Researcher: The target is a SpoIIAA-like protein from Hyphomicrobiales, possibly a single domain of it: MPLHIDIDHDQRLVRTTASGLIFLKDVLDYLDTVATRDVMAYAKLFDATRAEFSLSDDDMMVLGARVSAYAEMDPRGPIALIVASDTAEDLGRRYANLGGAARPLKIFRKIDDGWKWLQAEAKS

The starting binder is an antibody Fv: VH: EVQLVESGGGLVQPGGSLRLSCAASGFTSRNGETHWVRQAPGKGLEWVAVIFPGFGIIAYADSVKGRFTISADTSKNTAYLQMNSLRAEDTAVYYCARPSAKILFYAGYWGQGTLVTVSS VL: DIQMTQSPSSLSASVGDRVTITCRASQDISKHLAWYQQKPGKAPKLLIYSASKLASGVPSRFSGSGSGTDFTLTISSLQPEDFATYYCQQNLGLSRTFGQGTKVEIK

Predicted complex (target, then binder):
Amino acid sequence: MPLHIDIDHDQRLVRTTASGLIFLKDVLDYLDTVATRDVMAYAKLFDATRAEFSLSDDDMMVLGARVSAYAEMDPRGPIALIVASDTAEDLGRRYANLGGAARPLKIFRKIDDGWKWLQAEAKS
Amino acid sequence: EVQLVESGGGLVQPGGSLRLSCAASGFTSRNGETHWVRQAPGKGLEWVAVIFPGFGIIAYADSVKGRFTISADTSKNTAYLQMNSLRAEDTAVYYCARPSAKILFYAGYWGQGTLVTVSS
Amino acid sequence: DIQMTQSPSSLSASVGDRVTITCRASQDISKHLAWYQQKPGKAPKLLIYSASKLASGVPSRFSGSGSGTDFTLTISSLQPEDFATYYCQQNLGLSRTFGQGTKVEIK
């Protein structure tokens, strides 16, 4: 169970904790869940500090295609991605570049910093 | 009322070229995701190529890479497949296919197909 | 590319039979799989998406199951209009490879 998704409708927040080894299929399942639950507009706090991502260049192209399709259909809430490694940070920056035009995405090393940023984005 | 219409098929000699068109109408999604899928006579379906026009993302099957080029004109809601260096094994009915707005990423709409015959 | 292997290649069945077709992926594709039906001279028709969800207008006698590498299409009570060729297709990557097809024929 590499991704645990907790949806808070009162705060309009999707809180996700990733653990272990994460593959393309897991990220796609996450995106499908967010879309199916109709929370694409919510703020997203994504804690990847306990995860290691196994995503190839081709996998990143798949993610880009999926993100571009979602961007055309639904609004995108801001994403705070919390990472613990340079490798995860590099992947997060690549992901942001694939779909960053539609919504803000920012990378943090501490969960509290990500949360503060999401609250500031909600007010703007 | 949603419709995909392929055109441009025909008879061509090995080494020749053809350009297929896939005209879309009645789609409410602006996604533009379009696939080409072919079927040789008496054979199964073979995926050929995809384009996601908004992001410029394109992929090809190994069997056509370097010879075929997929493109799109979003203002005309039309996708194209430029086929160069054609071979006998490219003989097939070519379908274009797109997802619906309700079921993303799965091809719910298909054209009627256009026949490409590569023969001396 | 992810390879998709269907079994059987063909089968003969009677109206009212329960029909099962299997599809095996060369790697874990989670639930990212579709089933298509194709009748001679016609374009394919989407039956099942996300391994188990029925596409619009598809009769409830069709069902899909499986996750990971092994998937099944079931027709609970075969009807005359169900004699066709069925294809699975992986939907994980940019390439969308098909299985080789399973022809369902009248016995």

Where does it sit?

Modeller: On a helical surface, with VL over target L24 to D29 and VH mainly along G64 to M73. Numbering is sequential along each chain, and residues not marked VH or VL are the target's. All structures and outcomes here are model predictions, so experiments might show something different.

Researcher: The first variant has I to S at VH position 57 and F to Y at VH position 105. The isoleucine lies against G64 and A65, the phenylalanine against R66, A69 and Y70. What happens?

Modeller: It is level by the score, so the start remains the incumbent. VH S57 only grazes M61 and A65, while VH Y105 hydrogen-bonds to the R66 backbone but leaves Y70. Gains and losses may cancel.

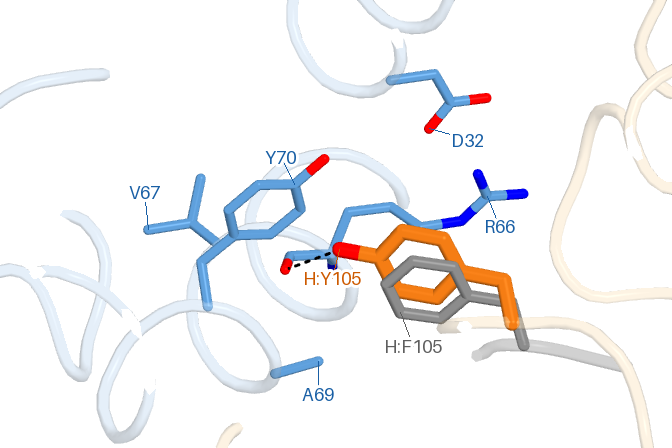
F to Y at VH position 105 near R66, A69 and Y70, with the old side chain gray, the new one orange and target residues blue. Dashes in these pictures mark polar contacts in a single prediction; the description keeps to bonds found in a majority of the models.

Researcher: What about S to T at VL position 30 with N to G at VL position 91? The serine touches K25 and hydrogen-bonds to D29; the asparagine makes a backbone hydrogen bond with R66.

Modeller: The modelled interface deteriorates sharply, leaving no reliable pose. Threonine's methyl might crowd a snug site, or glycine might loosen CDR-L3.

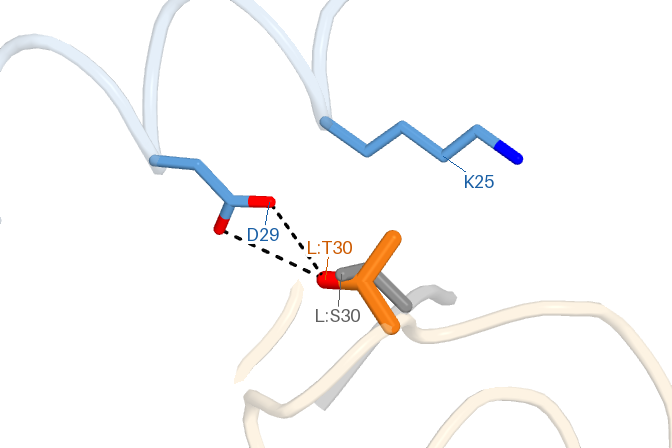
S to T at VL position 30, with K25 and D29.

Researcher: Take L to I at VH position 104, which contacts Y70 and M73, plus S to K at VL position 30, beside K25 and D29.

Modeller: That is far inferior by the score, and the binder cannot be placed confidently. Lysine may be repelled by K25, or isoleucine's earlier branching may fit poorly.

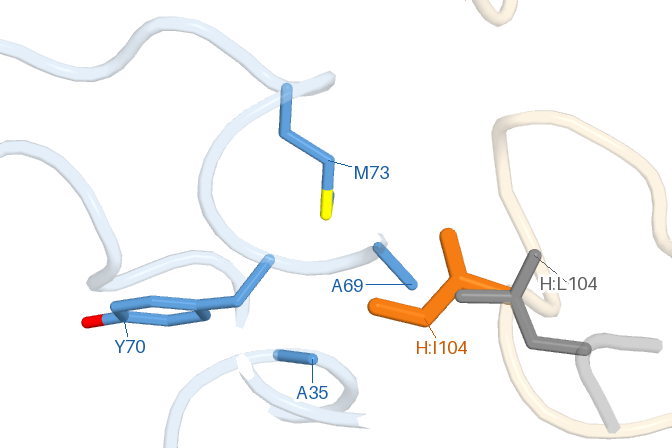
L to I at VH position 104, with A69, Y70 and M73.

Researcher: And F to S at VH position 55 with D to E at VL position 28? The ring rests on S68 and G99, and the aspartate forms a salt bridge with K25.

Modeller: The score is essentially unchanged, and the incumbent stays. VH S55 just brushes the helix, and VL E28 touches K25 without the bridge. Neither original interaction appears essential.

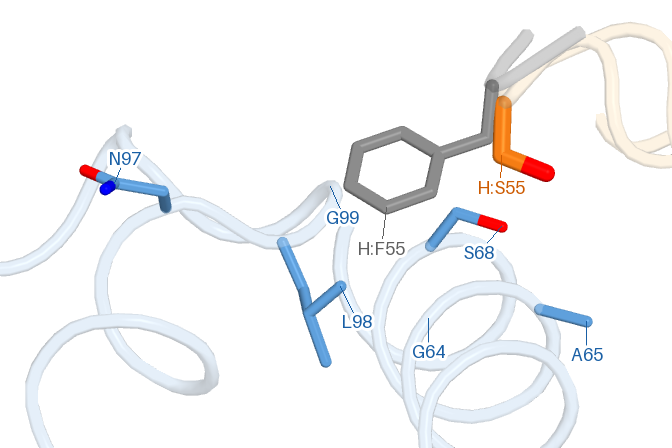
F to S at VH position 55, with G64, A65, S68 and G99.

Researcher: Suppose that ring goes by F to G at VH position 55, alongside N to D at VH position 31. The asparagine touches A69 and has a backbone hydrogen bond with E72.

Modeller: Another tie, so neither edit is kept. Both new residues lack lasting target contact, suggesting that the old ones contribute little in this design.

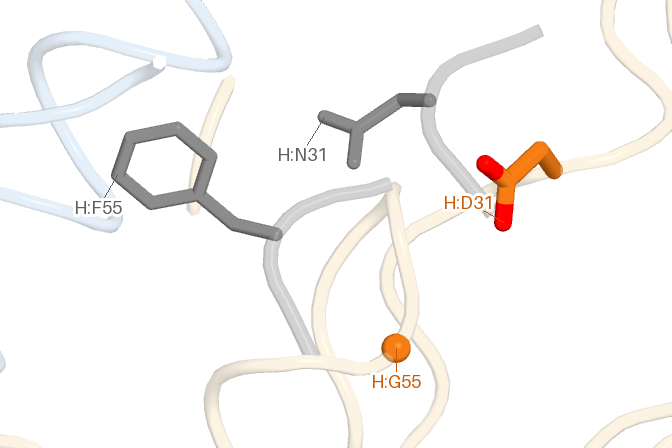
F to G at VH position 55 and N to D at VH position 31, with the old binder overlaid on the new pose and no target residue near enough to draw.

Researcher: How about R to S at VH position 30, which hardly reaches E72, and F to Y at VH position 52, which sits on A65?

Modeller: The modelled interface improves, making this the incumbent. VH S30 hydrogen-bonds to E72, and VH Y52 keeps the A65 contact. A short hydroxyl may meet the carboxylate more readily than a long, flexible arginine, though either edit could be responsible.

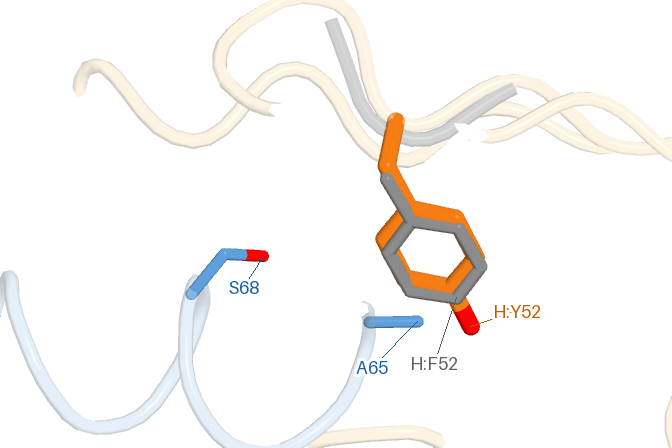
F to Y at VH position 52, with A65 and S68.

Researcher: Now F to E at VH position 105 and L to I at VL position 94. The ring covers R66, A69 and Y70, and the leucine meets D58, M61 and V62.

Modeller: This variant is greatly inferior by the score, with no trustworthy pose. Glutamate could pair with R66, but probably cannot replace aromatic packing and is costly to bury. The isoleucine may share the blame.

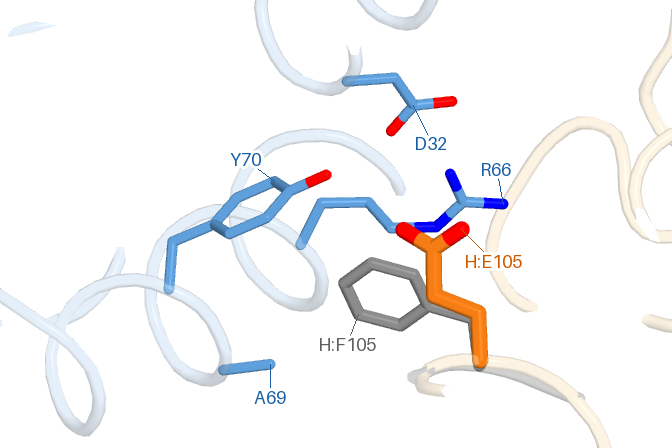
F to E at VH position 105, overlaid on the earlier design's pose, with D32, R66, A69 and Y70.

Researcher: What does F to L at VH position 55 do alone? The ring currently touches S68, L98 and G99.

Modeller: It is superior by the score and is carried forward. VH L55 settles against A65 and S68. Since serine and glycine were tolerated in paired edits, the ring seems dispensable, and leucine probably adds a closer fit to the helix.

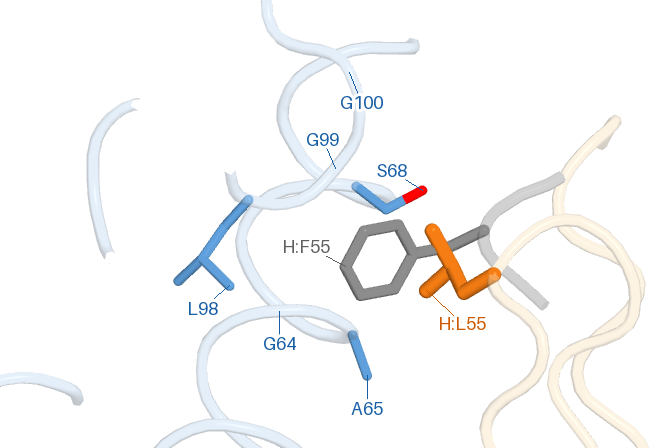
F to L at VH position 55, with A65, S68, L98 and G99.

Researcher: And N to L at VH position 31, where asparagine has its backbone hydrogen bond with E72?

Modeller: The modelled interface deteriorates, so the incumbent holds. VH L31 finds no stable contact, and VH S29 and VH S30 also lose their hydrogen bonds to E72. In this setting, the edit seems to unsettle CDR-H1.

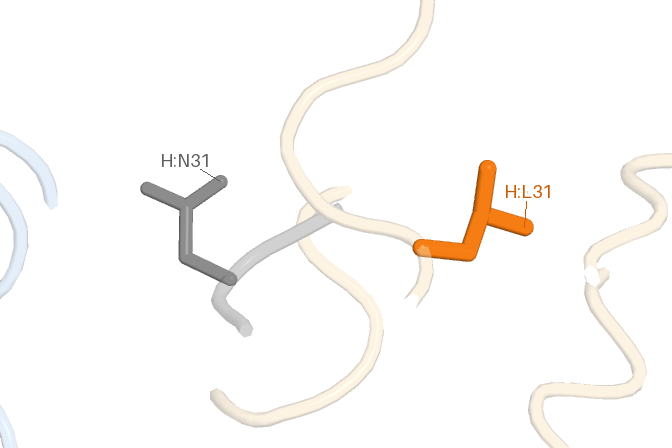
N to L at VH position 31, with the old binder overlaid on the new pose and no target residue within drawing range.

Researcher: Consider G to F at VH position 108, which has no consistent target contact, and G to L at VL position 93, which skims V62.

Modeller: By the score it is much inferior, and its placement is uncertain. The contacts do not explain that; either glycine may allow a loop shape that bulk prevents.

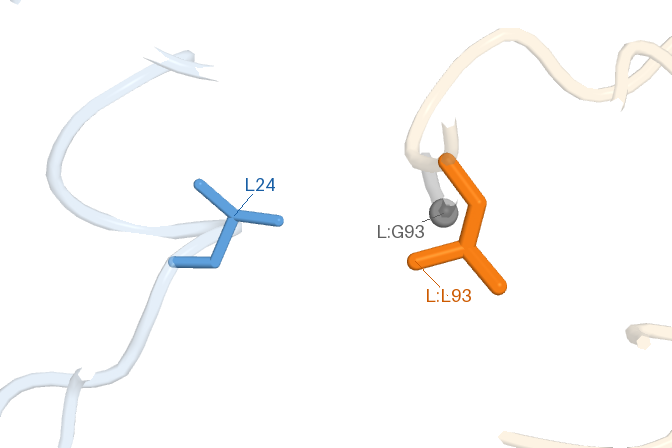
G to L at VL position 93, with L24.

Researcher: What if N to L at VH position 31 comes with H to W at VL position 32? The asparagine bonds to E72 as before; the histidine touches L28 and hydrogen-bonds to D29.

Modeller: The modelled interface improves, and both edits enter the incumbent. VL W32 keeps those contacts and reaches D32, while VH L31 now lies against S68 and A69. VL K31 gains a salt bridge with D32, and VL N91 a further hydrogen bond to R66. Because the leucine alone was inferior, tryptophan probably drives the gain, offering more surface while still donating a hydrogen bond.

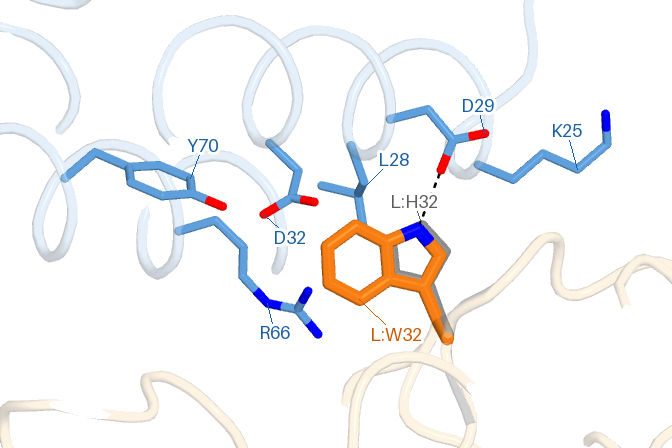
H to W at VL position 32, with L28, D29, D32 and R66.

Researcher: Then S to G at VL position 30 and N to K at VL position 91? The serine meets K25 and D29, and the asparagine hydrogen-bonds to R66.

Modeller: The modelled interface deteriorates severely, and no dependable pose emerges. Glycine lacks the hydroxyl for D29, and lysine would bring positive charge toward R66. Either could account for it.

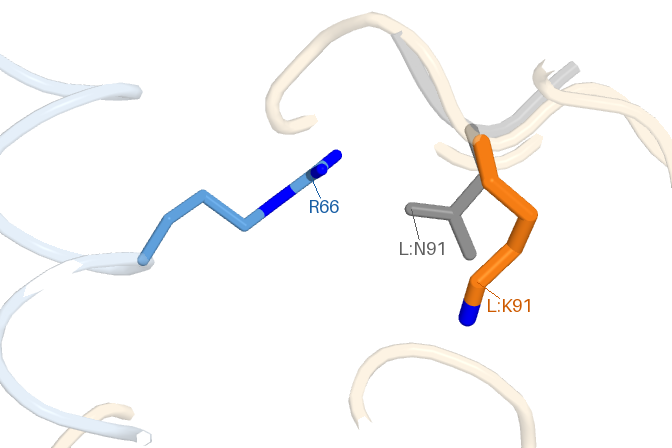
N to K at VL position 91, with R66.

Researcher: How does K to F at VL position 31 fare? That lysine is salt-bridged to D32.

Modeller: It is inferior by the score, and the lysine stays. VL F31 touches D29 and D32, but a nonpolar ring is probably a poor partner for these carboxylates.

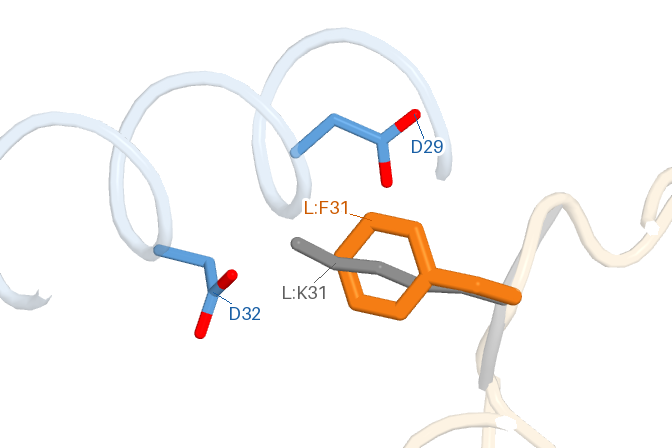
K to F at VL position 31, with D29 and D32.

Researcher: And Y to W at VH position 52, on A65, with L to Q at VH position 104, on A69, Y70 and M73?

Modeller: The modelled interface deteriorates. VH W52 still covers A65, and VL L94 picks up D58, but VH Q104 leaves Y70 and scarcely meets A69 and M73. Lost hydrophobic packing is the likely cause, though the tryptophan is not tested separately.

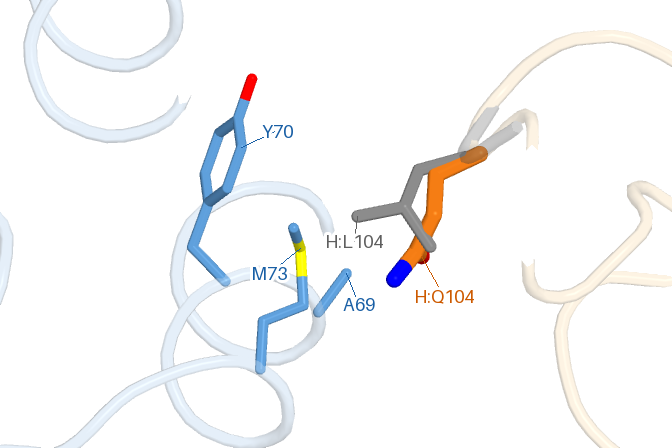
L to Q at VH position 104, with A69, Y70 and M73.

Researcher: Which design is best overall?

Modeller: The incumbent, carrying VH S30, VH L31, VH Y52, VH L55 and VL W32. It is far superior to the start by the score, with a confidently predicted interface.

Its sequence is: VH: EVQLVESGGGLVQPGGSLRLSCAASGFTSSLGETHWVRQAPGKGLEWVAVIYPGLGIIAYADSVKGRFTISADTSKNTAYLQMNSLRAEDTAVYYCARPSAKILFYAGYWGQGTLVTVSS VL: DIQMTQSPSSLSASVGDRVTITCRASQDISKWLAWYQQKPGKAPKLLIYSASKLASGVPSRFSGSGSGTDFTLTISSLQPEDFATYYCQQNLGLSRTFGQGTKVEIK

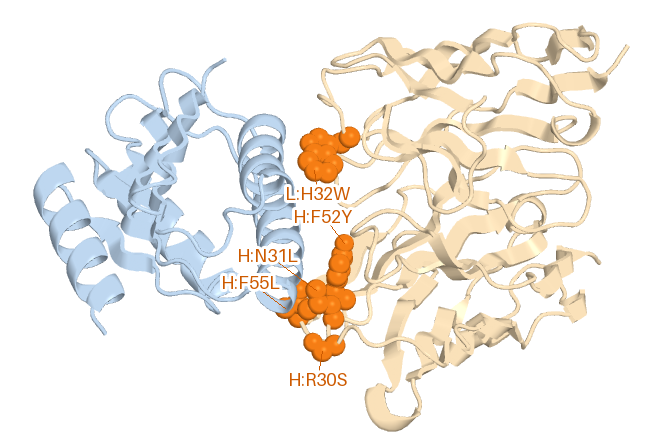
The final complex, with the target pale blue, the binder pale orange and side chains that differ from the start as orange spheres.

Researcher: So what does this target want?

Modeller: The predictions favor nonpolar cover from A65 to M73: leucines at VH positions 55 and 104, and phenylalanine or tyrosine at VH positions 52 and 105. The acidic residues suit hydrogen-bond donors and positive charge: VH S29 and VH S30 for E72, VL S30 and VL W32 for D29, and VL K31 for D32. VL N91 engages R66, while VL L92 and VL L94 cover L24 and M61 respectively.

They argue against phenylalanine at VL position 31, and against VH L31 without VL W32. On the weaker evidence of paired edits, they also disfavor replacing VL S30 or VL N91, putting glutamine or isoleucine at VH position 104 or glutamate at VH position 105, and adding bulk at VL G93 or VH G108.